Side-chain edits to a minibinder against a DUF6514 family protein

Our target is a DUF6514 family protein from Oscillospiraceae: MRKWLVGEARCRASQARYYLLEEGPEEDGPSYGVQIELEGEEAAVRDLSPSRERVEDLAEALVRGAVTPVSLRDIVDDWLLG

We start from this 90-residue minibinder: MDEILEKIFKFLRDGDEEKAEELFKELLRERKKELVKFYGIVISEEDADDIAIEGFERAWRRFKDGEYEDEEDVYKLYFVIVERLFIKLQ

Predicted starting complex, target first:
Amino acid sequence: MRKWLVGEARCRASQARYYLLEEGPEEDGPSYGVQIELEGEEAAVRDLSPSRERVEDLAEALVRGAVTPVSLRDIVDDWLLG
Amino acid sequence: MDEILEKIFKFLRDGDEEKAEELFKELLRERKKELVKFYGIVISEEDADDIAIEGFERAWRRFKDGEYEDEEDVYKLYFVIVERLFIKLQ
């Protein structure tokens, strides 16, 4: 698994970090996910899409919104519905 | 947990979804106005209102099953959903 920092955002008195996650390569190619780290708390959703571009766009939206770990699953669930 | 969120979840637990949703609308009222004003500059006020309304419905659907304790996390959920709707409109 590979992990890249996409961006950071100020959340209250702390700094949140947003990552793109890559699983693979497997026989079917890589799969991408997102991760948020904030004050020792973490949330991640792996294997969202084989499209790096789509998942990177999602991660950038998380950065712009200064999203915290508690909201990640709900935002991903909405994102998956299109 | 913030008092407004505690009240919303209490109504949900009591089965009064109508009152819970009314409070949720109040929670987001000023944020909706801000979003309509902000996006209305780039698109039309009508289109901005449309995505703010749809964004509200989507946020409500997710919020009901969430574990929110801080109003700011709810605002972030709402903002990101509306931004996504805006980008798709482009």

All structures and binding effects here are computed predictions, so experiments could tell a different story.

We begin with E67N, in a loop of the binder, and under this edit predicted affinity for the target goes up. Both the glutamate and the asparagine only graze the target's V70, so the contacts don't explain the gain. We carry E67N forward, and this variant becomes the parent, meaning the best design so far and the one we edit next.

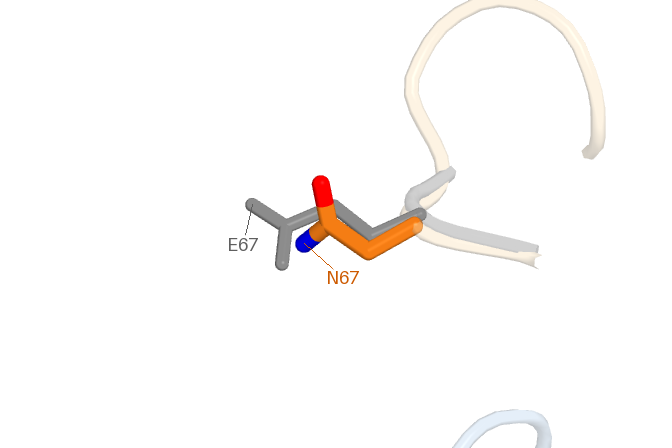
The binder's E67N edit, with the old side chain in gray and the new one in orange; target residues, blue in close-ups, are too distant to be drawn here. Throughout, dashed lines are the polar contacts of just the one model drawn; the discussion ignores those that don't recur across predictions.

The K76L variant is predicted to leave the binder far less able to bind the target. In the parent, this lysine on the binder's fourth helix lies against the target's A66 and hydrogen bonds to its backbone. With leucine, no reliable bound arrangement emerges. Leucine cannot make that bond, and its branched side chain may also be awkward to fit so near the target's backbone. The parent stays as it is.

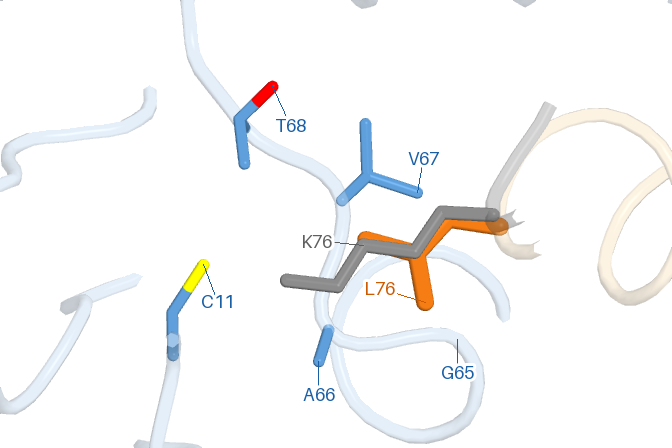
K76L on the binder, with target residues C11, G65, A66, V67 and T68.

Against the parent, E83K is predicted to make a much poorer binder. The binder's E83, also on the fourth helix, forms a salt bridge with the target's R64, whereas the lysine variant cannot be placed on the target with confidence. The likely reason is that the edit turns an attraction between opposite charges into a repulsion. We keep the glutamate.

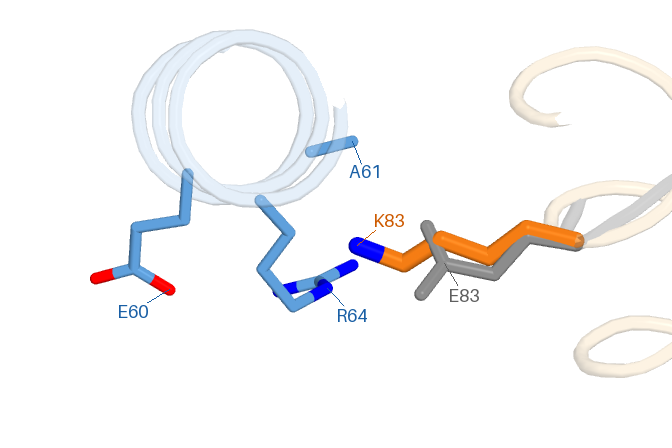
E83K laid onto the parent's pose, beside the target's E60, A61 and R64.

Under K88G, predicted affinity drops sharply. This lysine, near the end of the binder's fourth helix, hydrogen bonds to the backbone of G82, the last residue of the target chain. Glycine makes no lasting contact. It is tempting to blame the missing bond, but glycine also tends to loosen helices, and this round cannot separate the two effects. The edit is dropped.

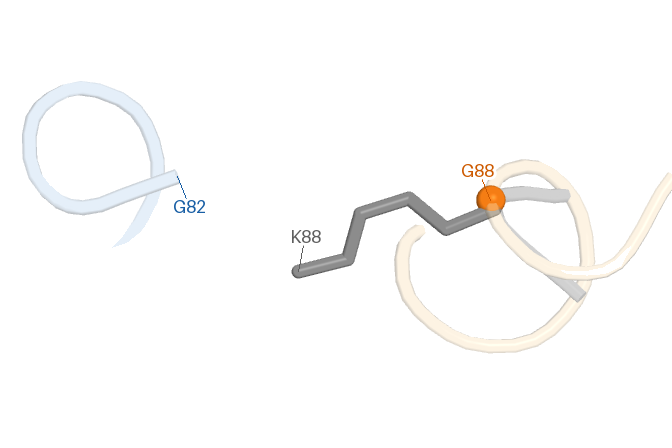
K88G on the binder, shown with the target's G82.

The I81S variant is expected to be much less able to bind. The isoleucine sits on the binder's fourth helix and rests against the target's D78, and with serine the complex has no clearly defined arrangement. A small polar side chain probably cannot supply the same packing, whether against the target or within the binder. We stay with isoleucine.

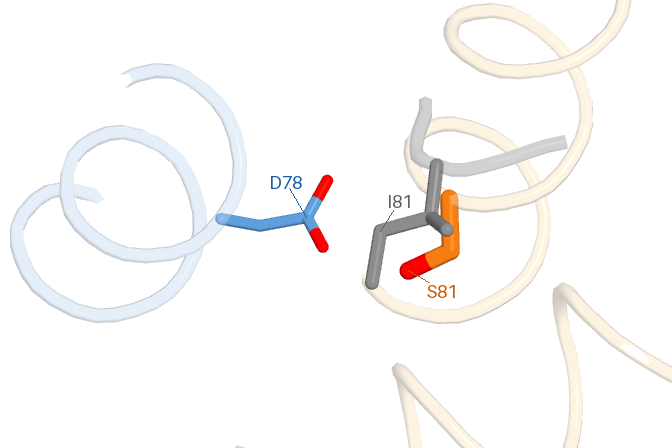
I81S laid onto the parent's pose, next to the target's D78.

Compared with the parent, E83L is predicted to give a far poorer binder. The leucine does reach the target, touching its A61 and R64, and the binder's F79 picks up a contact with the target's G65. But the salt bridge to R64 is gone, and nonpolar contact seems to be a poor substitute for pairing with that charge. The parent keeps E83.

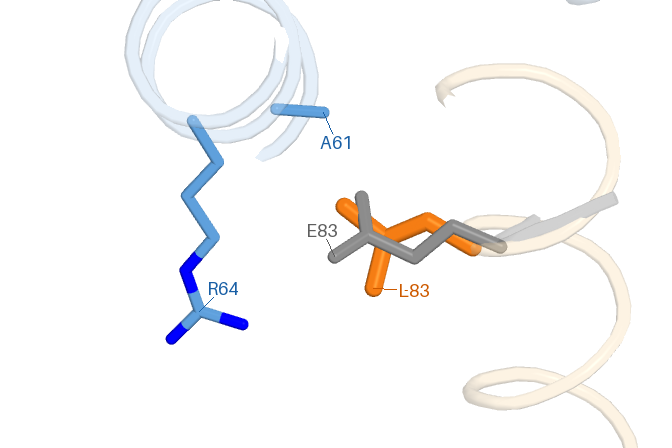
E83L on the binder, with the target's A61 and R64.

Under R58Q, on the binder's third helix, computed affinity falls a long way. The arginine forms a salt bridge with the target's D78 and a hydrogen bond to the backbone of its G82. Glutamine is shorter and neutral, and the variant finds no convincing way to sit on the target. Charge, reach or the shape of the arginine's tip could each matter. We leave the edit behind.

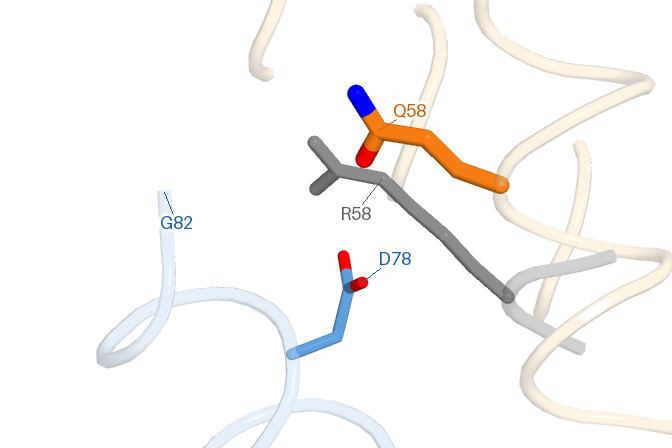
R58Q on the binder, with the target's D78 and G82.

The R58K variant is predicted to leave the binder far less able to bind as well. Lysine keeps the positive charge, yet in place of the arginine's contacts with the target's D78 and G82 we again get an uncertain placement. So charge alone appears insufficient. The site probably depends on arginine's longer reach, or on its flat guanidinium group, which pairs neatly with a carboxylate. R58 stays.

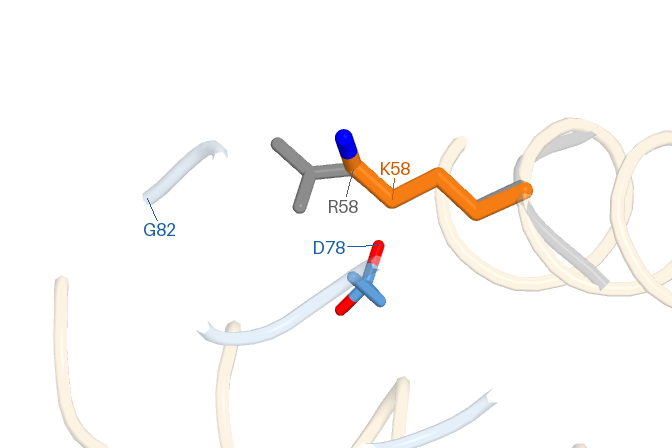
R58K laid onto the parent's pose, near the target's D78 and G82.

Against the parent, I81V is predicted to make a poorer binder, though the loss is smaller than with serine. Valine still leans on the target's D78, as isoleucine does, and has the same branched, nonpolar character with one carbon fewer. The order of isoleucine, then valine, then serine suggests that hydrophobic bulk counts at this binder position. We keep I81.

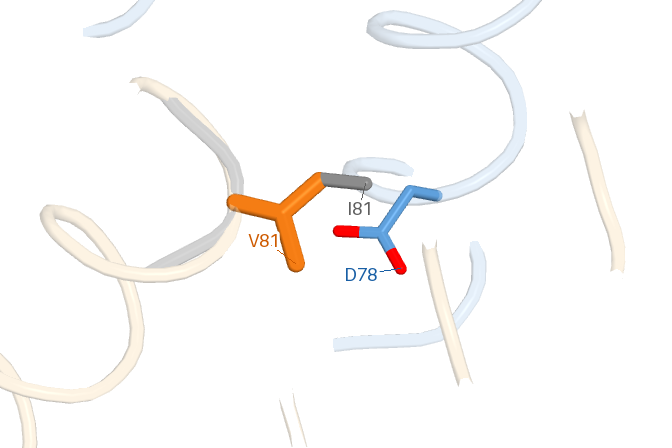
I81V on the binder, beside the target's D78.

Under D73E, predicted affinity holds about steady. The aspartate, early in the binder's fourth helix, hydrogen bonds to the target's T68 and sits against its V70. Glutamate does both and also lies against T68. There seems to be room for a longer side chain but no real reward for it, so the parent is unchanged.

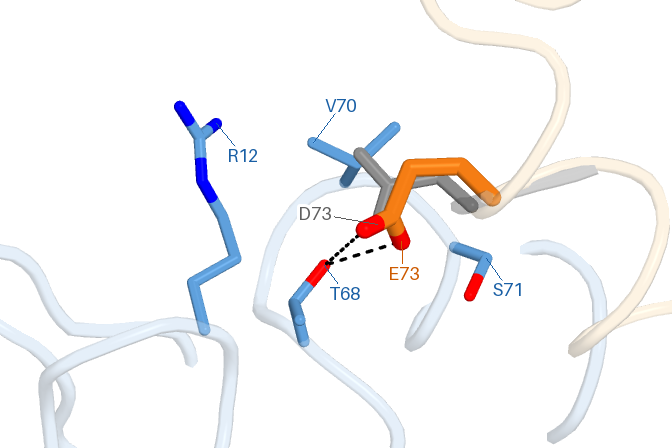
D73E on the binder, with target residues R12, T68, V70 and S71.

The R62Y variant is expected to leave the binder better able to bind the target. From the binder's third helix, the arginine lies along the target's D74 and D77 without forming a salt bridge to either. Tyrosine settles against the target's D74 and D78 and hydrogen bonds to D78, so a rigid ring with a hydroxyl may suit this acidic patch better than an unpaired charge.

The neighbors adjust too. The binder's R84 gains a hydrogen bond to the backbone of the target's D78, while the binder's R58 loses its bond to the target's G82. The binder's L77 and I81 come away from the target's D74 and D78, respectively. We carry R62Y forward, making the parent E67N+R62Y.

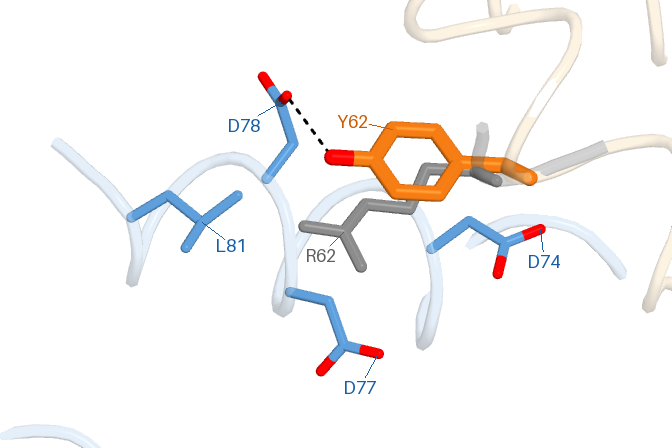
R62Y on the binder, with target residues D74, D77, D78 and L81.

Set against this parent, K76G is predicted to make a better binder. The lysine's hydrogen bond and packing at the target's A66 disappear, and glycine only brushes the target's G65, V67 and I75. Elsewhere, the binder's E72 now meets the target's R12, and the binder's F79 meets the target's R64 and G65. Some packing is lost, between the binder's D73 and the target's T68, and between the binder's K88 and the target's G82.

Why would glycine help where leucine hurts? Both give up the hydrogen bond, so a reasonable inference is that space is tight, and removing the side chain lets the helix seat more comfortably. The parent is now E67N+R62Y+K76G.

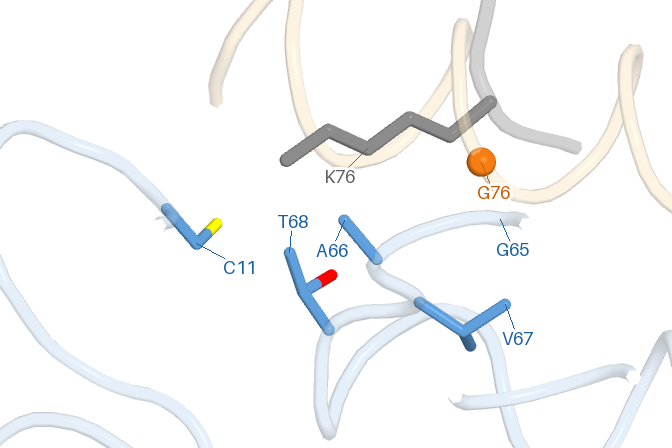
K76G on the binder, with target residues C11, G65, A66, V67 and T68.

Under Y62N, modelled affinity goes down. Asparagine still touches the target's D74, but it loses both the packing and the hydrogen bond that tyrosine offers the target's D78. It is probably too short to span the two aspartates, which supports the idea that this position needs reach as well as a polar group. We keep the tyrosine.

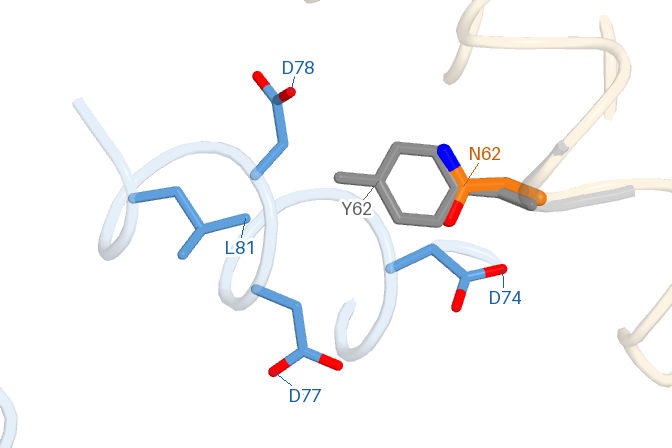
Y62N on the binder, near the target's D74, D77, D78 and L81.

The R84H variant is predicted to be about as able to bind as the parent. On the binder's fourth helix, the arginine forms a salt bridge with the target's D78, hydrogen bonds to that residue's backbone and rests on the target's W79. Histidine gives up D78, stays on W79 and touches the target's G82. The binder's V80 and K88 also gain contacts with the target's A61 and G82, respectively. The added packing may offset the lost polar interactions, and R84 remains in the parent.

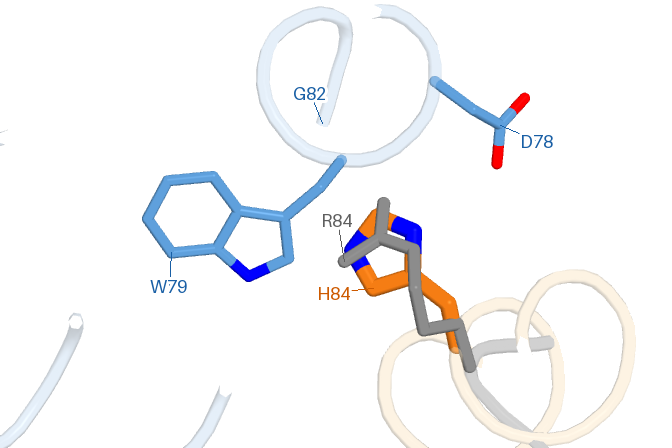
R84H on the binder, with the target's D78, W79 and G82.

Against the parent, N67F is predicted to leave binding essentially unchanged. Like asparagine, the phenylalanine only skims the target's V70 from the binder's loop, so its ring finds little to do. Since two very different neutral residues fare alike, the first round's gain may come from removing a negative charge, though no contact shows this. We retain N67.

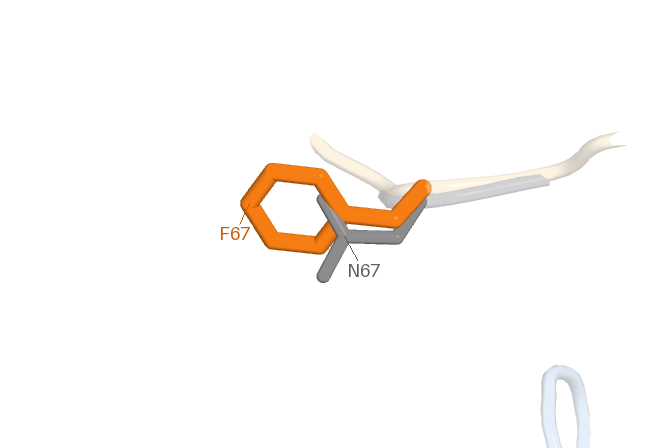
N67F on the binder, with no target residue near enough to be drawn.

Under D73N, computed affinity stays about level. In the current parent, this aspartate has a salt bridge with the target's R12, along with its hydrogen bond to the target's T68 and its contact with V70. Asparagine loses the salt bridge, keeps the rest and adds a hydrogen bond from its backbone to the target's S71. The binder's V80 also meets the target's A61. The charge here looks dispensable, but with no clear gain we keep D73.

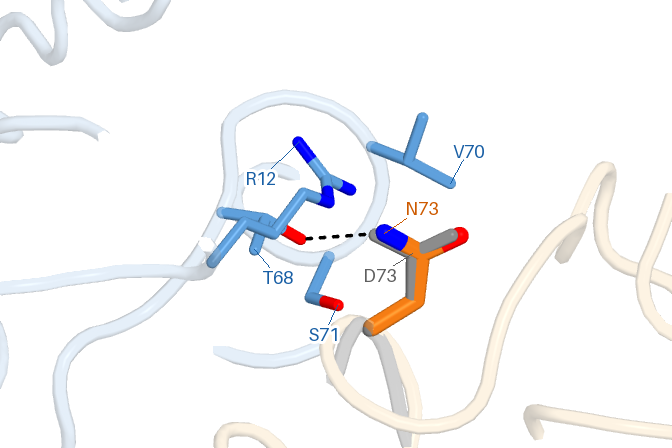
D73N on the binder, beside the target's R12, T68, V70 and S71.

The E83D variant is expected to bind about as well as the parent. Aspartate is shorter than glutamate, yet it preserves the salt bridge with the target's R64. The binder's V80 gains a contact with the target's A61, while the binder's L77 slips off the target's I75. Taken with the lysine and leucine rounds, this suggests that negative charge matters more here than exact length. The parent stands.

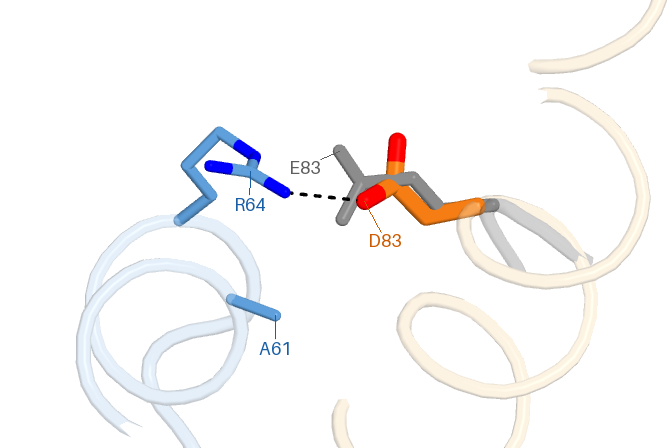
E83D on the binder, shown with the target's A61 and R64.

Relative to the parent, K88T is predicted to leave binding much the same. Threonine loses the lysine's hydrogen bond to the backbone of the target's G82 and has no persistent contact of its own. That makes the bond alone an unlikely explanation for glycine's large penalty. A loosened helix end would fit better, although the two edits are made on different parents. K88 stays.

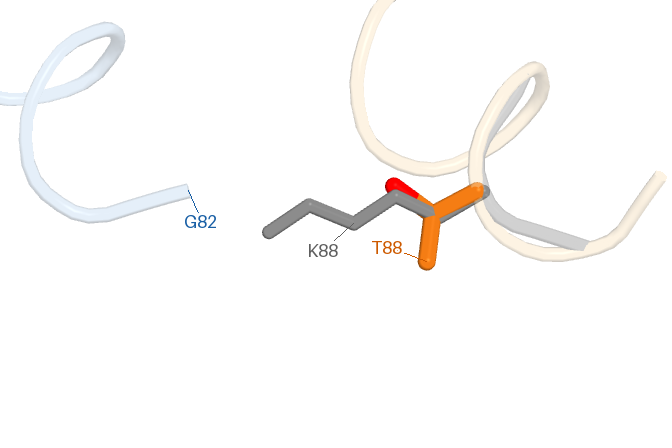
K88T on the binder, with the target's G82.

The best design overall is therefore E67N+R62Y+K76G, which has a confidently modelled interface and is predicted to bind far better than the start: MDEILEKIFKFLRDGDEEKAEELFKELLRERKKELVKFYGIVISEEDADDIAIEGFERAWRYFKDGNYEDEEDVYGLYFVIVERLFIKLQ

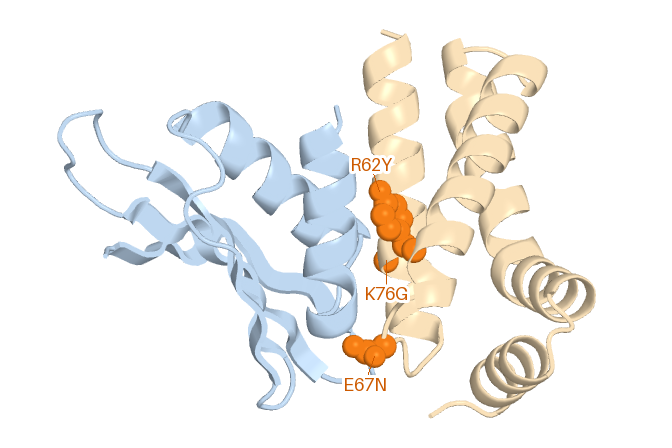
The whole final complex, with the target in pale blue, the binder in pale orange and the side chains that differ from the start as orange spheres.

So what does this target want from a binder? The predictions favor arginine at binder position 58 to pair with the target's D78, and an acid of either length at 83 to pair with the target's R64. They favor tyrosine at binder position 62, spanning the target's D74 and D78, and glycine at 76, where the helix passes close to the target. Isoleucine is preferred at binder position 81, though that comparison comes before R62Y removes its direct contact.

Around these, the binder's L77 and V80 cover the target's I75, and its F79 lies against the target's R64 and G65. The binder's Y68 hydrogen bonds to the target's D74, and its D70 pairs with the target's R12. These binder positions are never edited, so we know only their modelled contacts. There is more freedom at binder position 67, where either neutral residue serves, at 73, which takes an acid or asparagine, at 84, which takes arginine or histidine, and at 88, which takes lysine or threonine.

On the binder, the predictions argue against lysine or glutamine at 58, asparagine in place of tyrosine at 62, leucine at 76, smaller side chains at 81, a positive or nonpolar residue at 83, and glycine at 88. Above all, they favor keeping the charge pairs at 58 and 83 and matching the side chains around them to the space the target leaves.